Scientist: The target is a DUF47 family protein from Desulfurococcaceae.

Target sequence: MSLWTWVSRRRREDLLKFYVEHVDYVGKVVEESKRVVDELVVGNAELVATHWNSVFELEKRADDVKRRILAELASEAFHPIDREEIVRLVLTTDDVAAYAKAWSRRAVLYLPERVPEGIGRILKEMASKVVEAVRYMKKAAEHLPKDPRSVLEIANSIESLEEEVDDLRHDVFREILKFCERSKVSSCLLLKEIMDSIENAADRCEDVADVLRGIALLGI

Starting binder: DASFREELKEMLRKLLKYKLKLKAKLRQGPDGPNGDKYRALLKLLKKFIKIAWKLIVTGSDSSDSEEEYRAVIEAIRQNVDFDEFDDLLDQ

Modelled complex:
């Protein structure tokens, strides 16, 4: 058994453990960001600020894990193809947290104005589906080494959730355009920015699912 | 001498890469002049990705499965213009 085979196996196991930790923090960011949307819709500025501070700290922790993974990948122990795929996986996963942080920051900026009921209801539903998608992303990462076939079905679930978010985006965008006719420009712009950030997070979840599909193909 | 199953897996990896790149272009200009074209191409890619995935998961190395792999490969080649995707994604 070659030294490269032994070293490569241990490093892959460590990277997968770090990636599972990374996606777990991303999930916490998105879950807390969902709470920001919930409290925005209720109009509770104090709780929006509290949950925003938690989002900010959790995203820093996710970013720290990402940087550790990228530092490990800089070593010469990995095949270039494996390095490229894992870099893409990590950076794409991190983007989900970045979009969740972005919608949370915009929620803080929107207050103290009330969110129209029809718009708020749909934004909550969209954010809830992103939370669910990230839970599937973590499940897929945990299954990848020993059950790559299950990753394919999990990836299909993530894709379906993104499609649902995109459909909801069309509905809420129509309502935001109506709101723009009677609101300050800043108000409807911020709601549109929140809508776009939630959709972009879902879209990046689908991208993660596709990268995971590509990695899983190597095992089947 | 690769099997048709392995050829389909390679084709699927390529379709997944095109999907990622096409979505990145659509994010840059979702309402741009090519938006409707990119969305149509994205639907086409999603269709064939799902067909190929299902067959890879359910299939085997049997001669019956090899004919199914070949049929899907040919369907993808007839419906997916790889040169067009390469040209679009270089812009």
């Amino acid at each position: 058994m070659s030294l490269w085979t032994w070293v490569s196996r241990r490093r892959r196991e460590d990277l997968l453990k770090f990636y599972v930790e990374h996606v777990d923090y991303v999930g916490k960011v998105v879950e807390e960001s969902k709470r920001v949307v919930d409290e925005l819709v209720v109009g509770n500025a104090e709780l929006v600020a509290t949950h925003w501070n938690s989002v900010f700290e959790l995203e820093k922790r996710a970013d720290d894990v990402k940087r550790r993974i990228l530092a490990e990948l800089a070593s010469e122990a990995f095949h270039p193809i494996d390095r490229e795929e894992i870099v893409r996986l990590v950076l794409t996963t991190d983007d989900v947290a970045a979009y969740a942080k972005a919608w949370s920051r915009r929620a803080v900026l929107y207050l103290p104005e009330r969110v129209p009921e029809g718009i708020g209801r749909i934004l909550k539903e969209m954010a809830s589906k992103v939370v669910e998608a990230v839970r599937y992303m973590k499940k897929a990462a945990e299954h990848l080494p020993k059950d790559p076939r299950s990753v394919l079905e999990i990836a299909n679930s993530i894709e379906s959730l993104e499609e649902e978010v995109d459909d909801l985006r069309h509905d809420v965008f129509r309502e935001i355009l109506k709101f723009c006719e009677r609101s300050k420009v800043s108000s409807c712009l911020l709601l549109k920015e929140i809508m776009d950030s939630i959709e972009n997070a879902a879209d990046r979840c689908e991208d993660v699912a596709d990268v995971l599909r590509g990695i899983a193909l190597l095992g089947i | 001498d690769a099997s048709f199953r392995e050829e389909l897996k390679e084709m699927l990896r390529k379709l997944l890469k095109y999907k990622l790149k096409l979505k990145a272009k659509l994010r840059q200009g979702p309402d741009g002049p090519n938006g409707d074209k990119y969305r149509a191409l994205l639907k086409l890619l999603k269709k064939f990705i799902k067909i190929a995935w299902k067959l890879i998961v359910t299939g085997s190395d049997s001669s019956d499965s090899e004919e199914e792999y070949r049929a899907v490969i040919e369907a993808i080649r007839q419906n997916v213009d790889f040169d067009e995707f390469d040209d679009l994604l270089d812009q």

Colleague: All structures and binding effects discussed here are computed predictions rather than measurements.

Scientist: What happens on mutating the binder's arginine 5 to lysine and isoleucine 56 to leucine?

Colleague: Predicted binding is essentially unchanged, so the starting binder remains the current lead. Lys5 loses a hydrogen bond to the backbone of target Ile220. Leu56 trades packing against target Leu217 for a backbone hydrogen bond to target Arg149. Both mutations preserve side-chain character, which may explain the tolerance.

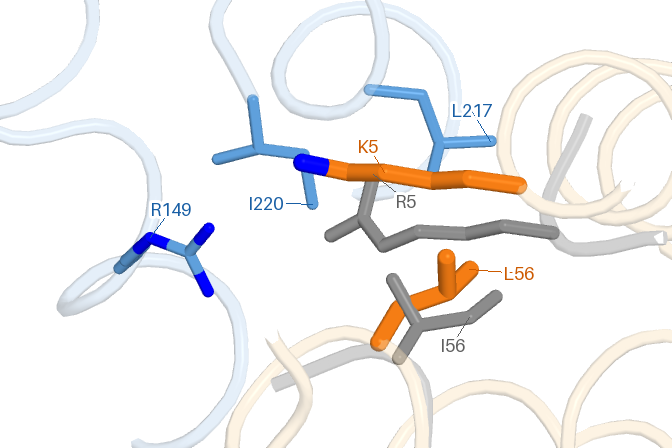
Isoleucine 56 to leucine and arginine 5 to lysine, with old side chains gray, new ones orange, and target Arg149, Leu217 and Ile220 blue. In every panel, a dashed line is a polar contact in that particular model; the text follows the consensus of the predictions, so the two can differ.

Scientist: How about leucine 16 to glutamine, lysine 19 to asparagine and valine 57 to alanine?

Colleague: Predicted affinity falls. Lys19 forms salt bridges with target Glu159, Glu206 and Asp210, whereas neutral Asn19 only hydrogen-bonds to Asp210. Gln16 loosens the packing against target Asp210 and Arg213, and Ala57 loses target Leu152. Any of these losses could contribute.

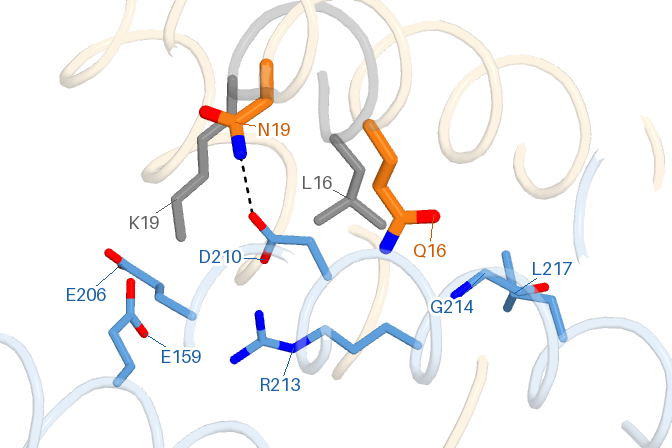
Lysine 19 to asparagine and leucine 16 to glutamine, beside target Glu159, Glu206, Asp210 and Arg213.

Scientist: And leucine 20 to phenylalanine with arginine 27 to leucine?

Colleague: That variant ranks lower. Phe20 keeps target Asp207 and exchanges Asp210 for Arg88 as a packing partner. Uncharged Leu27 cannot replace arginine's salt bridges to target Asp203 and Asp207, a plausible source of the decline.

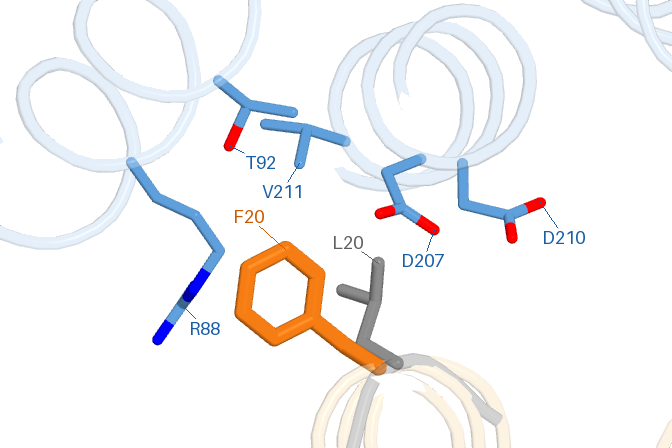
Leucine 20 to phenylalanine, near target Arg88, Asp207 and Asp210.

Scientist: What about arginine 13 to glutamate and lysine 19 to arginine?

Colleague: Predicted binding is reduced. Arg19 retains lysine's salt bridges, so suspicion falls on Glu13, which gives up packing against target Leu217 and Leu218 and brings negative charge near target Glu85. The binder's Trp53 also loses its contact with Leu217.

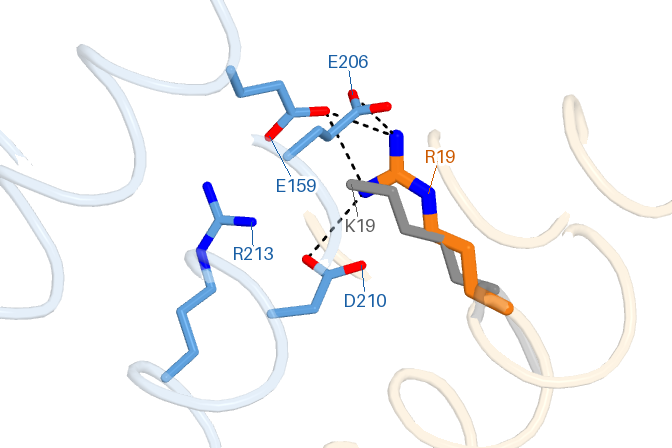
Lysine 19 to arginine, among target Glu159, Glu206, Asp210 and Arg213.

Scientist: What do leucine 16 to isoleucine and lysine 50 to methionine do?

Colleague: This variant is predicted to bind more tightly and becomes the current lead. Ile16, on the binder's first helix, preserves the packing against target Asp210 and Arg213. On the second helix, Lys50 only grazes target Glu163, while Met50 rests against target Asn156. That added packing may help, though neither mutation is tested alone.

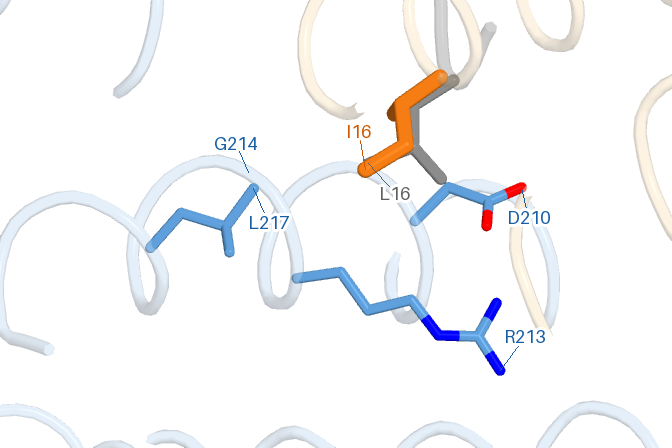
Leucine 16 to isoleucine, beside target Asp210, Arg213, Gly214 and Leu217.

Scientist: From there, what about arginine 5 to histidine, leucine 12 to aspartate and isoleucine 16 to threonine?

Colleague: Predicted affinity falls sharply. His5 loses the hydrogen bond to target Ile220, Asp12 hardly reaches target Leu217, and Thr16 no longer packs against target Arg213. Putting a charge beside a hydrophobic leucine is probably costly, and new contacts elsewhere do not compensate.

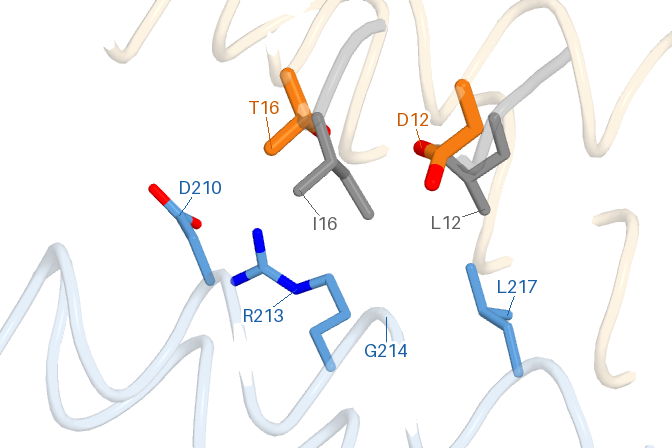
Isoleucine 16 to threonine and leucine 12 to aspartate, near target Asp210, Arg213 and Leu217.

Scientist: And arginine 5 to glycine, lysine 19 to glutamate and isoleucine 56 to leucine?

Colleague: The variant ranks far lower. Its placement on the target is too uncertain to describe new contacts. A reasonable inference is that Glu19 repels the acidic target cluster that Lys19 pairs with.

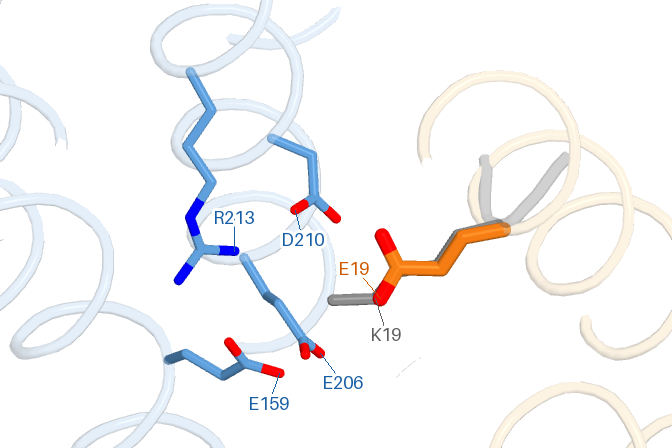
Lysine 19 to glutamate, overlaid on the current lead's pose, with target Glu159, Glu206 and Asp210.

Scientist: How do lysine 9 to glutamine, arginine 13 to alanine and arginine 27 to lysine fare?

Colleague: Predicted binding is greatly reduced. In the current lead, Arg13 pairs with target Glu85 and hydrogen-bonds to the backbone of target Gly214; alanine does neither. Lys27 keeps the salt bridge to target Asp203 but loses Asp207, suggesting that arginine's broader charged group matters. Position 9 makes only glancing contact either way.

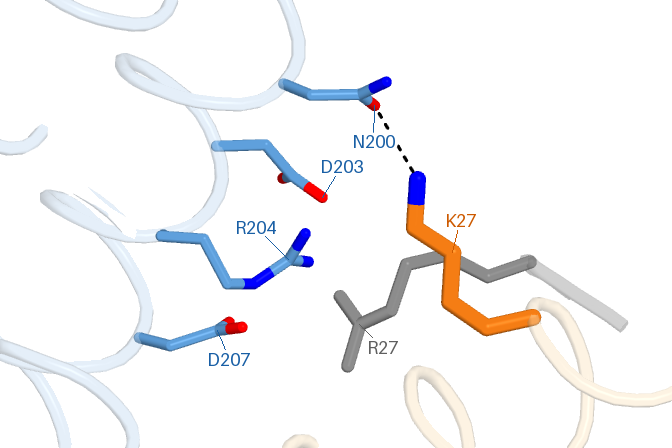
Arginine 27 to lysine, facing target Asn200, Asp203, Arg204 and Asp207.

Scientist: What about lysine 9 to methionine, leucine 20 to arginine and glycine 59 to glutamate?

Colleague: Together they are predicted to weaken binding. Met9 gains packing against target Leu217, and loop residue 59 still has no lasting target contact. Arg20 leaves target Asp207 and Asp210 to lie against target Arg88, where like charges probably repel.

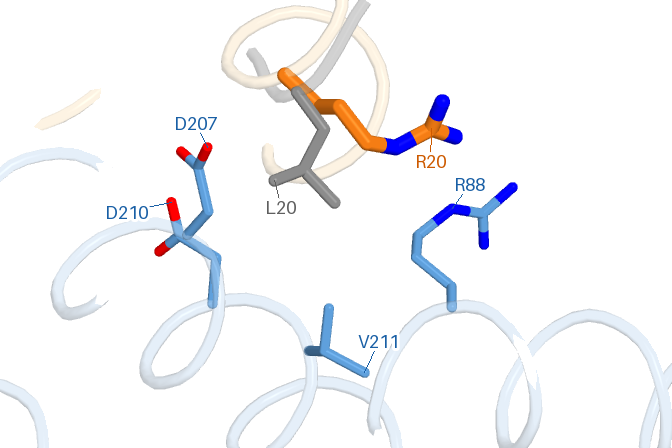
Leucine 20 to arginine, beside target Arg88, Asp207 and Asp210.

Scientist: And lysine 9 to arginine, arginine 13 to methionine and arginine 27 to leucine?

Colleague: This variant is predicted to bind much more weakly. Arg9 gains hydrogen bonds to the target backbone at Leu217 and Ile220, and Met13 packs against target Gly214, Leu217 and Leu218. However, the salt bridges from binder positions 13 and 27 disappear, which seems to outweigh those gains.

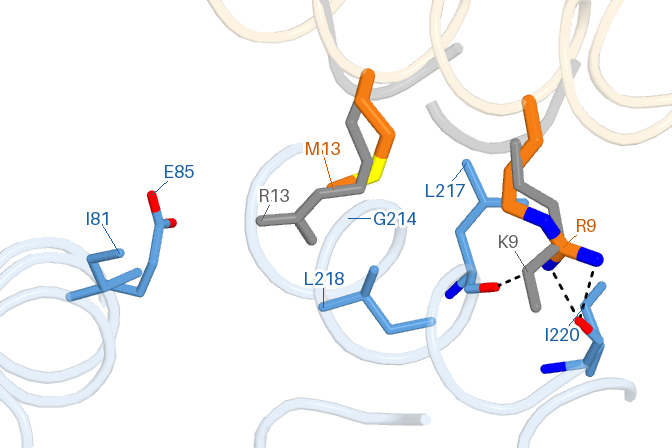
Arginine 13 to methionine and lysine 9 to arginine, near target Glu85, Gly214, Leu217, Leu218 and Ile220.

Scientist: What follows from lysine 9 to phenylalanine and isoleucine 16 to lysine?

Colleague: Predicted affinity drops steeply. Phe9 finds no stable partner, and Lys16 abandons the packing against target Asp210 and Arg213, ending up near positively charged target Arg88. The binder shifts, and its Leu12 loses target Leu217. Position 16 appears to suit a hydrophobic side chain despite its charged surroundings.

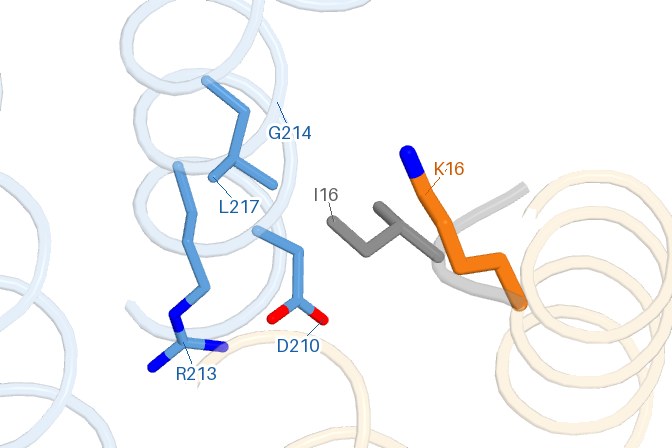
Isoleucine 16 to lysine, with target Asp210, Arg213, Gly214 and Leu217.

Scientist: How about leucine 12 to tyrosine, leucine 20 to tyrosine and valine 57 to alanine?

Colleague: Predicted binding is improved, making this the current lead. The binder shifts, and Tyr12 covers target Leu218 as well as Leu217. Tyr20 packs against target Arg88 and Asp207, as phenylalanine does, but adds a hydrogen bond to target Arg204. Ala57 loses target Leu152 while keeping its backbone hydrogen bond to target Arg149. The tyrosines, with broad rings and polar hydroxyls, plausibly supply the gain, but no variant isolates them.

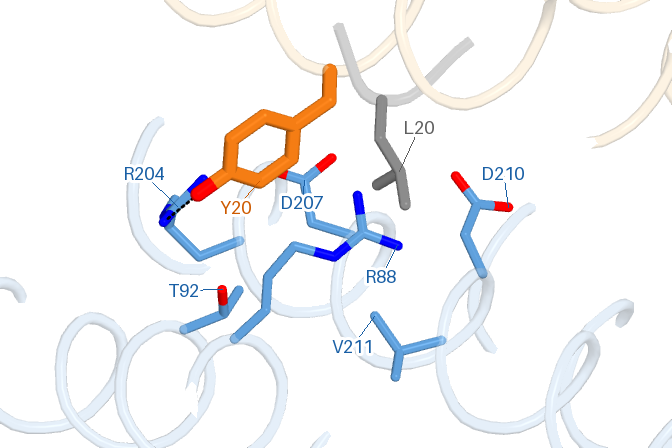
Leucine 20 to tyrosine, among target Arg88, Arg204, Asp207 and Asp210.

Scientist: On that background, what about alanine 24 to glutamate and glutamine 28 to lysine?

Colleague: The variant ranks lower. Neither of these first-helix positions holds a target contact before or after mutation, so the contacts do not explain the result.

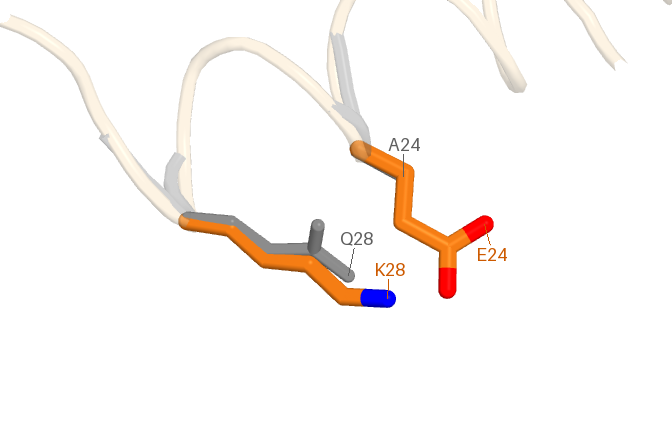
Alanine 24 to glutamate and glutamine 28 to lysine, with no target residue close enough to show.

Scientist: And aspartate 31 to glycine with tryptophan 53 to isoleucine?

Colleague: They are predicted to weaken binding substantially. Asp31, in a binder loop, forms a salt bridge with target Arg169 and lies against target Phe173; glycine loses both. Trp53 spans target Leu152, Asn156 and Arg213, while the smaller isoleucine reaches only Arg213. Either loss could matter.

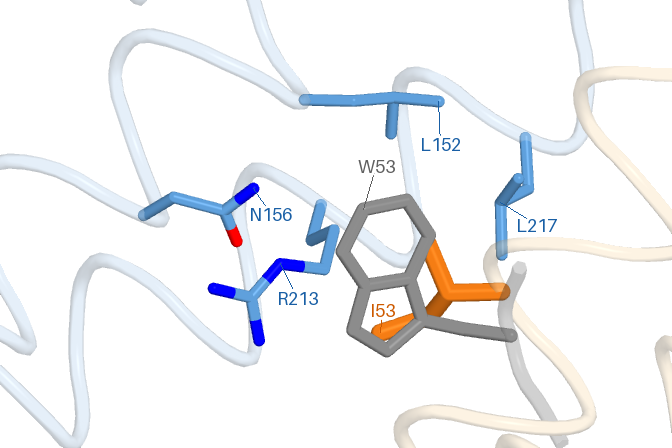
Tryptophan 53 to isoleucine, beside target Leu152, Asn156, Arg213 and Leu217.

Scientist: What do lysine 21 to tyrosine and glutamate 66 to glutamine do?

Colleague: Predicted affinity falls a long way. Neither position, on the first and third helices respectively, engages the target before or after. The binder's Lys9, Tyr12 and Arg13 all lose target Leu218, suggesting an indirect effect whose cause is unclear.

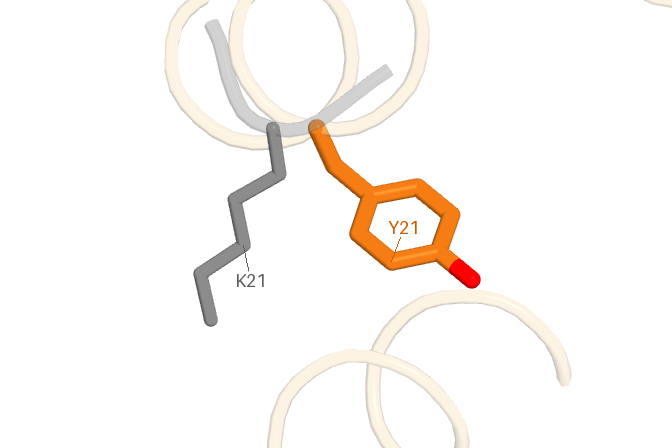
Lysine 21 to tyrosine, with no target residue near enough to draw.

Scientist: What about leucine 15 to valine and aspartate 86 to serine?

Colleague: This variant ranks far lower. These first- and fourth-helix positions also lack lasting target contacts, yet the same packing against target Leu218 disappears. Valine favors helices less than leucine and might disturb the first helix, but that is conjecture.

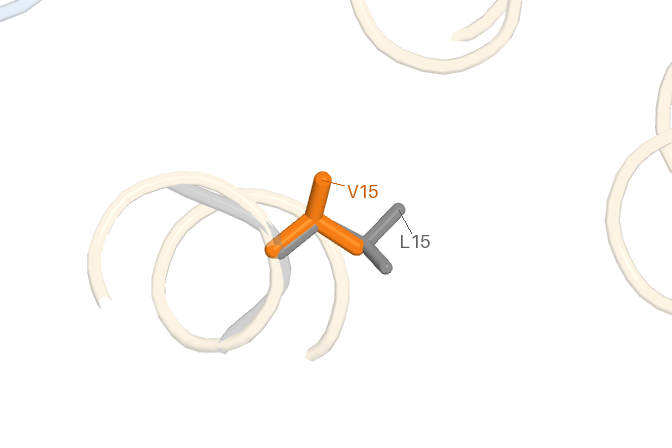
Leucine 15 to valine, with no target residue close enough to appear.

Scientist: Which design ranks highest overall?

Colleague: The one carrying leucine 12 to tyrosine, leucine 16 to isoleucine, leucine 20 to tyrosine, lysine 50 to methionine and valine 57 to alanine. It is predicted to bind more tightly than the starting binder, with a confidently modelled interface.

Its sequence: DASFREELKEMYRKLIKYKYKLKAKLRQGPDGPNGDKYRALLKLLKKFIMIAWKLIATGSDSSDSEEEYRAVIEAIRQNVDFDEFDDLLDQ

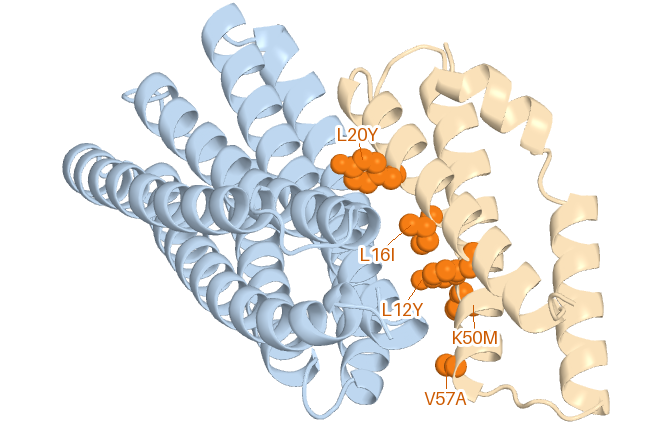
The whole final complex, with the target pale blue, the binder pale orange and the mutated side chains as orange spheres.

Scientist: So what does this target want from a binder?

Colleague: The predictions favor a first helix that presents positive Lys19, Lys23 and Arg27 to the target's acidic stripe of Asp203, Glu206, Asp207 and Asp210. They also favor leucine or isoleucine at binder position 16, Tyr12 and the long Arg13 at the target's Leu217 and Leu218 patch, and Tyr20 for both packing and hydrogen bonding. Elsewhere on the binder, bulky Trp53 and acidic Asp31 appear worth keeping.

Lower-ranked variants suggest avoiding acidic residues at binder positions 12, 13 and 19, polar or charged ones at 16, arginine at 20, and replacements for Arg27. Even mutations away from the interface can reduce predicted binding. Because every variant combines mutations, these preferences for individual positions remain inferences.